The starting design is a 91-residue helical minibinder, modelled against sirohydrochlorin ferrochelatase from Bacillaceae. Every structure and binding effect described here comes from computation, not measurement.

The target sequence is: MEAVLYVSHGSRIAAARHEAARFVEQCRRVIDIPIQELCFVELAEPDIVTGVDRCVAQGATRVIVVPLLLLSAGHAKHDIPAALDIARRRHPSVDILCGAPFGVHEAMIDIMIDRISEQSAPLDGESMILLVGRGSSDPDTKRDMSAIAALLKEKTNVPHVDVCFLAAIRPTLDEGLERAHASAYRRVFVVPYLLFTGVLMKTIERKLQGFSVSDKEWHLCSYLGDHPRLVLLIQQQVLSLSSVKKGA

The starting binder sequence is: MKFLDEMTDDQKDELLRLIDEFKDIAENNDPDDDEIYEELHAIVYDMYLIFAKTIDEDASYEDYQELKEEFKQFLRDKIGGDDIFKELFSE

Predicted structure:
């Protein structure tokens, strides 16, 4: 019997945890696997080991672990693998497979284009995009965000896409906003590269209010959220991992 | 503390003001209230930005890791914990 175990960051904000749960419910509607559970890396219960325990207690002999993570950094590279090593020792007869973060993927670009189009303003030669990432001490984060920015620029033909980070690396959000403010572009589309609501989205909202009194048009786009393309990506990953044959 | 020791007197004064503001809100409100948590996080984020301005624009990723760990220790020392900022450093 197969299970899917969705792994979210976690948040102390109830609205963010509820949004993750609602997103998982959307996935349940299109993923025909009898056992599906949600767990968190931190800041909420259950944790990953408990999540696996729950799947096994319901009769799972295979657990397909699905990270609800945008990019590969500390959680994907270290925290999830470490927790799954503990879970494998606790349940040595259970086949545990782990998927990948969403990563640098054309579907993510399409979602951001949808969020920009919702602003009812032209994305044209007088426009720039400011892409706002969480940030990470992992150097792959800056490389991956740069690749995403390059793909976004290519697909939209916008003259400029800039990247900034909420924490851990520069340019900071304030530096990104200052550079956009100082630029020649009339319109700035601020694109939060965040999966769910929470304190990080509130931080972007608050900081942008300090800049929005200028002669530029500032458009704060919605975060990625529960976009249907994300549900399809998860469905495809689950189907792919479900097709992996068990050992002979 | 490497980065704290490099701050100007004005930056240190602002950190003290932010610490006082944090403590006042935390002592007089329910920390499980989402709006209160968001307010506290905004104050801590402003403290973080003061630290972040002390690092060079071309600093290594290792230097950023040192900044992160020093800031977490600062929060533990001054406001009793770093849990409020874990979401921002969640990698």
């Amino acid at each position: 019997m197969e299970a899917v175990l969705y792994v979210s960051h976690g948040s102390r904000i109830a609205a963010a945890r509820h949004e993750a749960a609602r997103f998982v419910e959307q996935c349940r509607r299109v993923i025909d696997i009898p056992i599906q559970e949600l767990c968190f890396v931190e800041l909420a219960e259950p944790d990953i080991v408990t999540g696996v325990d729950r799947c096994v207690a319901q009769g799972a002999t295979r657990v397909i672990v699905v990270p609800l993570l945008l990019l590969s950094a500390g959680h994907a590279k270290h925290d999830i693998p470490a927790a799954l090593d503990i879970a494998r020792r606790r349940h040595p007869s259970v086949d545990i497979l782990c998927g990948a973060p969403f990563g640098v993927h054309e579907a993510m670009i399409d979602i951001m284009i949808d969020r920009i189009s919702e602003q009812s303003a032209p994305l044209d030669g007088e426009s720039m995009i400011l892409l706002v990432g969480r940030g990470s001490s992992d150097p792959d984060t800056k490389r991956d965000m740069s690749a995403i920015a390059a793909l976004l620029k290519e697909k939209t033909n916008v003259p400029h896409v800039d990247v900034c980070f909420l924490a851990a690396i520069r340019p900071t959000l304030d530096e990104g906003l200052e550079r956009a403010h100082a630029s020649a572009y009339r319109r700035v589309f601020v694109v939060p590269y965040l999966l769910f609501t929470g304190v990080l989205m509130k931080t972007i909202e608050r900081k942008l209010q300090g800049f929005s009194v200028s002669d530029k048009e500032w458009h704060l786009c919605s975060y990625l959220g529960d976009h249907p393309r994300l549900v399809l990506l998860i469905q495809q990953q689950v189907l792919s991992l479900s097709s992996v044959k068990k050992g002979a | 503390m490497k980065f704290l020791d490099e701050m100007t007197d004005d930056q240190k004064d602002e950190l003290l003001r932010l610490i006082d503001e944090f403590k006042d809100i935390a002592e007089n409100n329910d920390p499980d209230d989402d709006e209160i948590y968001e307010e506290l996080h905004a104050i801590v984020y402003d403290m973080y930005l003061i630290f972040a301005k002390t690092i060079d624009e071309d600093a290594s990723y290792e230097d950023y890791q040192e900044l992160k760990e020093e800031f977490k220790q600062f929060l533990r020392d001054k406001i009793g914990g770093d849990d409020i900022f874990k979401e921002l450093f969640s990698e």

The binder lies across several target loops and an adjoining helix. Its third helix runs from the target's Arg12 and Ile13, past Val199 and the basic Lys202, Arg206 and Lys207, to the loop spanning Leu166 to Arg170. Its fourth helix meets that same loop, while its fifth helix and tail reach toward the target's His9, Ser11 and Gly74. Each design below makes one swap in the parent sequence, meaning the best binder up to that point.

The first design changes tyrosine 48 to alanine. From the third helix, the tyrosine rests against the target's Ala167 and hydrogen-bonds to the backbone of Ala168. The swap seems to diminish predicted affinity greatly, and the variant cannot be placed on the target with confidence. Alanine offers neither the ring nor the hydroxyl, so losing either or both may remove an anchor on this loop.

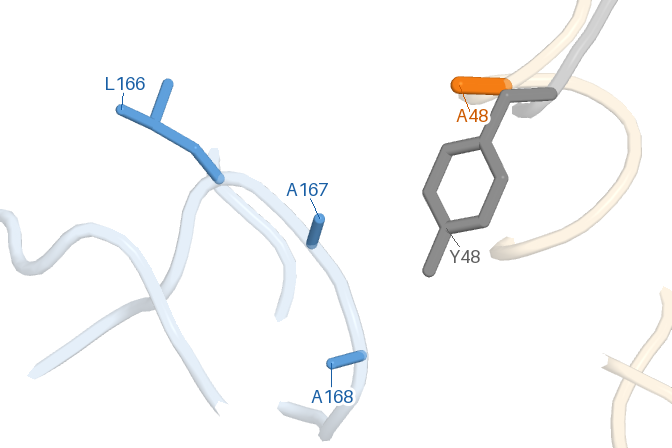
Tyrosine 48 to alanine is laid onto the parent's pose, with the old side chain gray, the new one orange and target residues Leu166, Ala167 and Ala168 blue. These views use one predicted model apiece and draw its polar contacts as dashes; a bond that most other predictions lack is treated as absent in the text.

Lysine 53 to proline alters a third-helix residue that has no lasting contact with the target. If this swap is introduced, binding is predicted to improve, and the design becomes the parent sequence. The proline only grazes the target's Arg170, but contacts shift elsewhere. The binder's Glu57, Tyr61 and Asp83 now meet the target's Pro171, Asp138 and Arg12, respectively, while binder Tyr64 leaves Ala168 and binder Leu88 leaves Leu166 and Leu200. Proline restricts the backbone, so it may help by shaping the turn out of the helix.

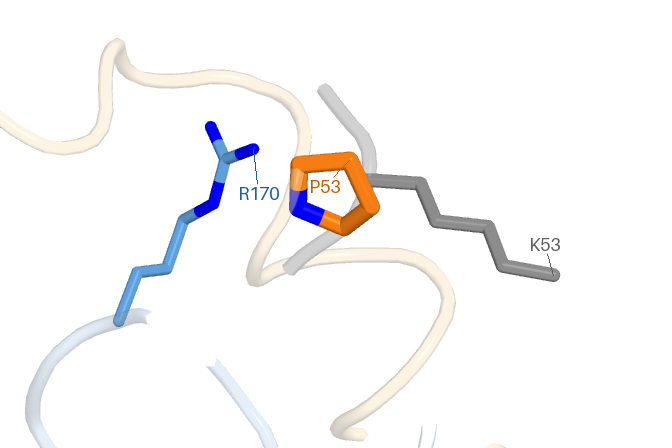
Lysine 53 to proline is shown with the target's Arg170.

Aspartate 46 to alanine replaces a third-helix residue that, in the new parent, forms salt bridges with the target's Arg206 and Lys207. Computed binding strength for this variant seems far lower than for the parent sequence. Ala46 makes no persistent contact, the binder's Pro31 and Ala42 lose their backbone hydrogen bonds to Arg12 and Arg206, and its Tyr45 parts from Lys207. The negative charge probably holds the helix against this basic patch.

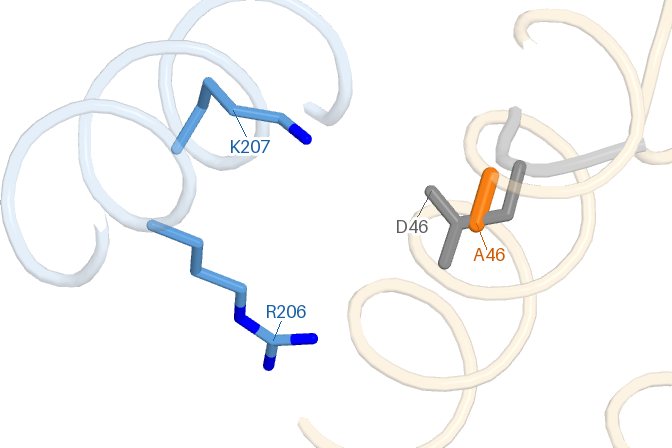
Aspartate 46 to alanine is shown beside the target's Arg206 and Lys207.

Two turns earlier in the helix, glutamate 38 to methionine changes a side chain that lies against the target's Lys202. Once this swap is made, the binder is expected to bind much more loosely. Methionine still touches Lys202 and adds the target's Ile13, but the binder's Pro31, Glu57 and Tyr61 lose contacts. Although the glutamate forms no salt bridge, its charge may suit these basic surroundings in a way that extra nonpolar contact cannot replace.

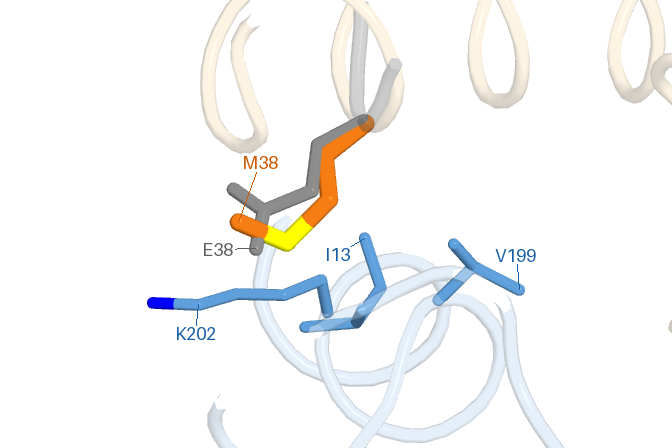
Glutamate 38 to methionine appears with the target's Ile13, Val199 and Lys202.

The next design swaps leucine 49 to tyrosine, where the third helix meets the target's Thr172 and Asp174. Edited this way, the binder is predicted to bind far less strongly. Tyrosine touches the same residues, yet the neighboring binder Tyr48 comes away from Ala167, and the binder's Pro31 and Glu57 also lose contacts. A plausible reading is that the rigid ring is too bulky and displaces its surroundings.

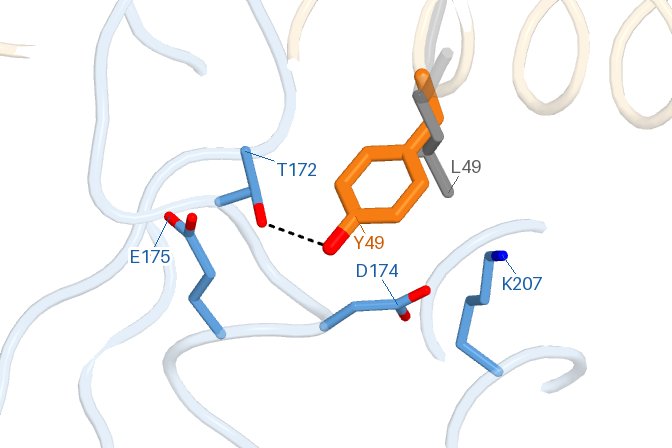
Leucine 49 to tyrosine is drawn among the target's Thr172, Asp174, Glu175 and Lys207.

Aspartate 56 to leucine falls in the loop after the third helix, where the aspartate just brushes the target's Arg170. The swap seems to diminish modelled affinity. Leucine finds no stable partner, and the binder's Ile55 and Glu57 both lose their hold on Arg170. New contacts from binder Tyr64 and Leu88 apparently do not compensate. Aspartate often stabilizes turns, so it may matter here by positioning its neighbors.

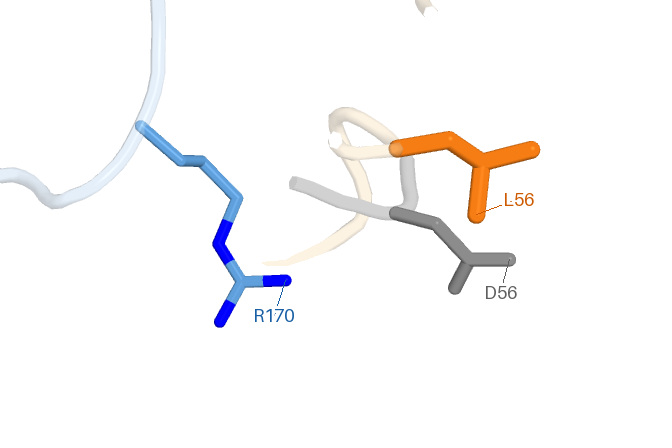
Aspartate 56 to leucine is shown near the target's Arg170.

Glutamate 38 to lysine returns to the side chain that leans on the target's Lys202. If this swap is introduced, predicted binding weakens sharply. The lysine reaches the target's Ile13 and Val199 as well as Lys202, while binder Asp83 loses touch with Leu43. Both methionine and lysine make additional contacts here and both fare badly, which points to the missing negative charge as the likely common cause.

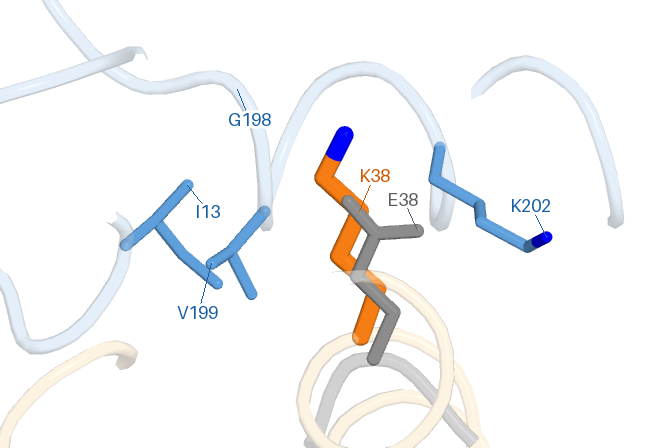
Glutamate 38 to lysine appears with the target's Ile13, Gly198, Val199 and Lys202.

In the fifth helix, leucine 88 to phenylalanine changes a residue that sits against the target's Ala167. Predicted binding strength for this variant seems far lower than for the parent sequence, and no reliable bound arrangement emerges. There are thus no new contacts to interpret, though the space may simply fit a branched side chain better than a larger, flat ring.

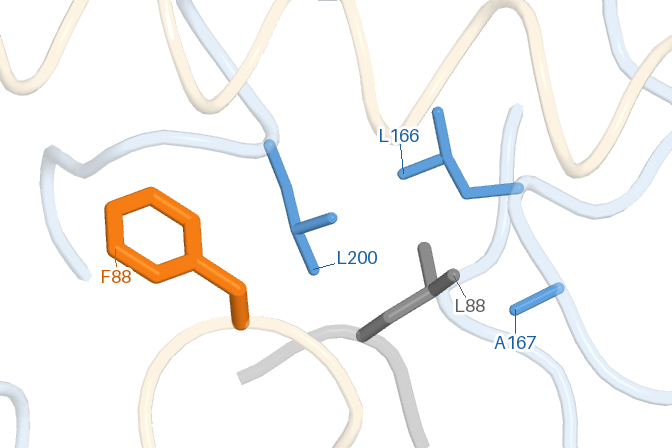
Leucine 88 to phenylalanine is laid onto the parent's pose beside the target's Leu166, Ala167 and Leu200.

Lysine 68 to arginine alters a fourth-helix residue in glancing contact with the target's Ser137. With the swap in place, the binder is expected to bind about as before, so the parent sequence keeps its lysine. Arginine likewise only skims Ser137, and exchanging one long basic side chain for another probably matters little at this edge of the interface.

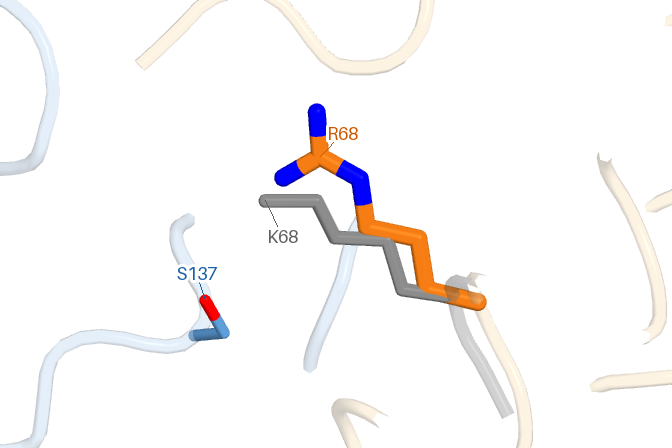
Lysine 68 to arginine is shown with the target's Ser137.

Histidine 41 to phenylalanine sits in the middle of the third helix, where the histidine touches the target's Val199 and hydrogen-bonds to Thr203. Edited this way, the binder is predicted to bind more strongly, and Phe41 joins Pro53 in the parent sequence. Phenylalanine gives up the hydrogen bond but contacts both Val199 and Leu200. Covering these nonpolar target residues with a nonpolar ring is probably worth more than the polar link it replaces.

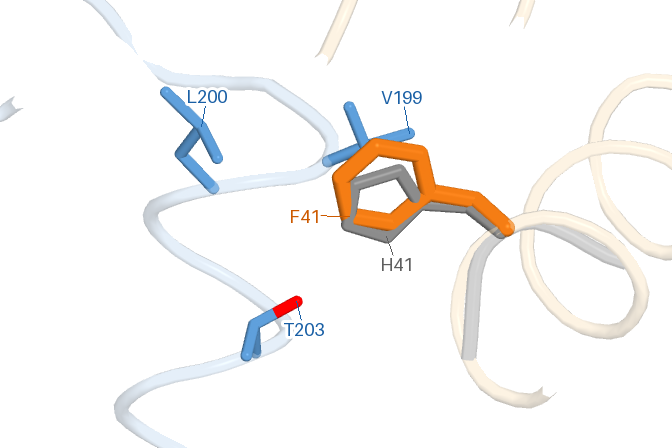
Histidine 41 to phenylalanine is drawn with the target's Val199, Leu200 and Thr203.

Leucine 49 to arginine revisits the residue lying against the target's Thr172 and Asp174. The swap seems to diminish computed affinity. Arginine forms a salt bridge with Asp174 but also brings its positive charge close to the target's Lys207. The binder's Pro31 and Ala42 lose backbone hydrogen bonds, although its Asp34 and Ser90 gain contacts. Repulsion and the loss of leucine's snug fit may together outweigh the salt bridge.

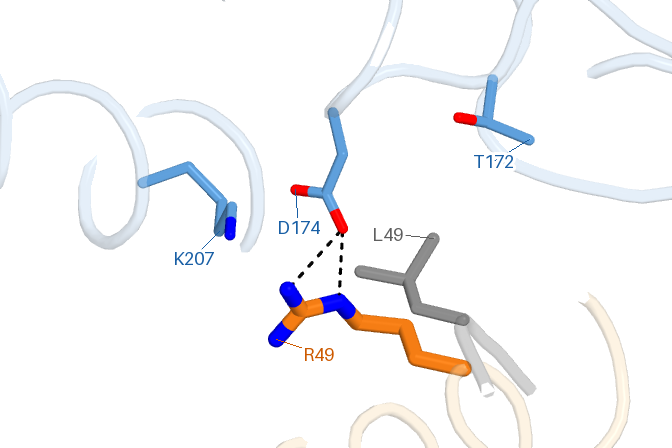
Leucine 49 to arginine appears beside the target's Thr172, Asp174 and Lys207.

Leucine 49 to methionine changes that same contact with the target's Thr172 and Asp174. If this swap is introduced, binding is predicted to stay about the same, and leucine is retained. Methionine keeps both partners. Taken with tyrosine and arginine, this suggests that the position suits an uncharged, nonaromatic side chain of about leucine's size.

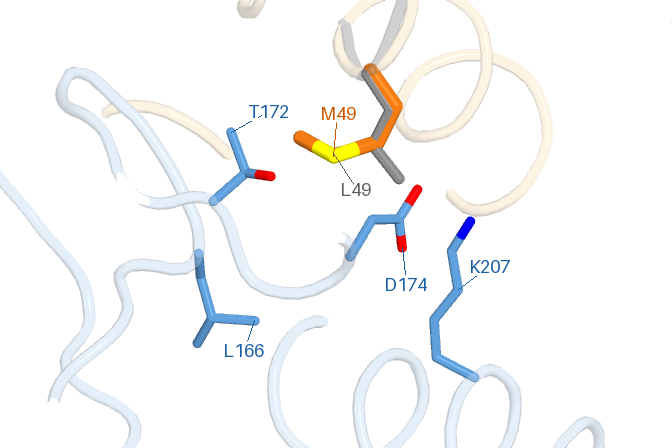
Leucine 49 to methionine is shown among the target's Leu166, Thr172, Asp174 and Lys207.

Aspartate 5 to glycine lies in the first helix, at a position with no regular target contact. Modelled binding strength for the variant seems roughly level with the parent sequence, which stays unchanged. Glycine does not engage the target either. The binder's Ser90 and Glu91 gain hydrogen bonds to the target's Arg134 and Ser137, distant changes that have no obvious explanation and bring no evident benefit.

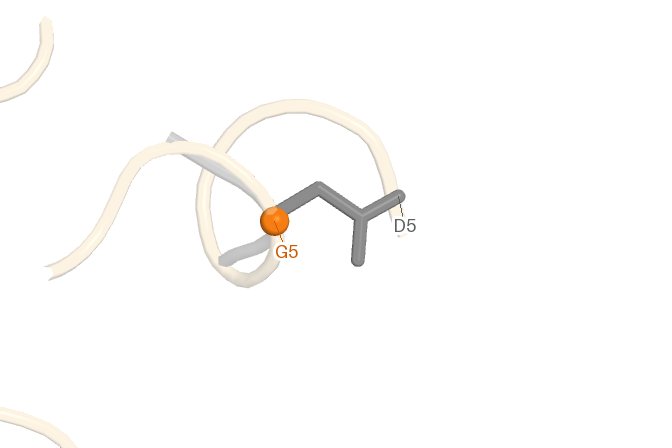
Aspartate 5 to glycine is shown with no target residue near enough to draw.

Isoleucine 55 to aspartate changes a loop residue whose backbone hydrogen-bonds to the target's Arg170. Once this swap is made, the binder is expected to bind more loosely. Despite its opposite charge, the aspartate makes only faint contact with Arg170, and the hydrogen bond disappears. The binder's Pro31, Ala42 and Leu49 also lose contacts, while its Asp34 gains some. The new side chain may disturb the loop shape that presents the backbone to the arginine.

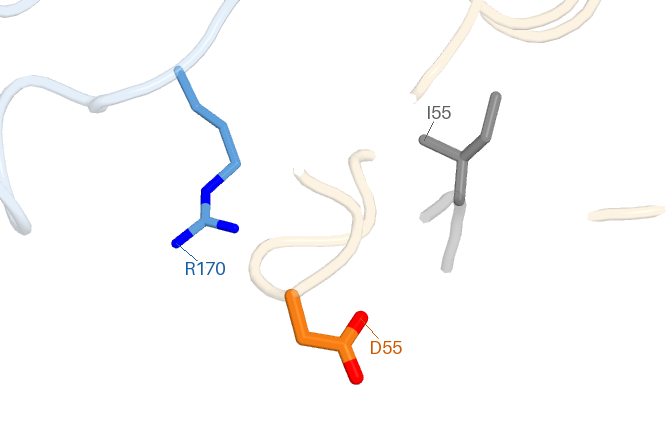
Isoleucine 55 to aspartate is shown near the target's Arg170, with the parent laid onto the new pose.

Tyrosine 37 to phenylalanine removes the hydroxyl from a third-helix ring nestled against the target's Arg12, Ile13 and Val199. So edited, the binder is predicted to bind about as strongly, and the swap is not carried forward. Phenylalanine keeps the same partners, and binder Ser90 adds a backbone hydrogen bond to Arg134. The ring appears to do the work here, with the hydroxyl dispensable.

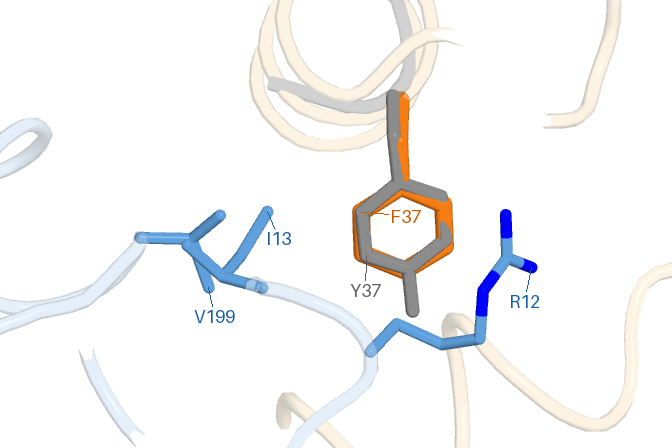
Tyrosine 37 to phenylalanine is drawn with the target's Arg12, Ile13 and Val199.

The best design overall combines lysine 53 to proline with histidine 41 to phenylalanine. It is predicted to bind far better than the starting design, and its interface is modelled with confidence.

Its sequence is: MKFLDEMTDDQKDELLRLIDEFKDIAENNDPDDDEIYEELFAIVYDMYLIFAPTIDEDASYEDYQELKEEFKQFLRDKIGGDDIFKELFSE

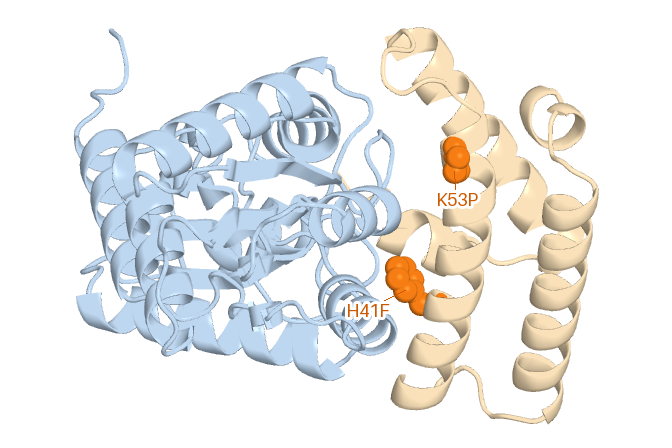
The final complex shows the target in pale blue and the binder in pale orange, with the Phe41 and Pro53 side chains as orange spheres.

Against this target, the predictions favor a third helix that matches each patch it crosses. That means acids at binder positions 38 and 46, facing the target's Lys202, Arg206 and Lys207, and phenylalanine at 41 over Val199 and Leu200. It also means tyrosine at 48 against Ala167 and Ala168, tyrosine or phenylalanine at 37, and leucine or methionine at 49. Further along the binder, they favor proline at 53, the original Ile55 and Asp56 in the loop beside the target's Arg170, and leucine at 88.

The predictions disfavor removing those acids, trimming Tyr48 to alanine, placing aromatic rings at 49 or 88, and introducing arginine at 49 or aspartate at 55. Extra contacts or a new salt bridge are not enough to raise predicted affinity, so a swap is best judged by the charges around it and by what happens to its neighbors' hold on the target.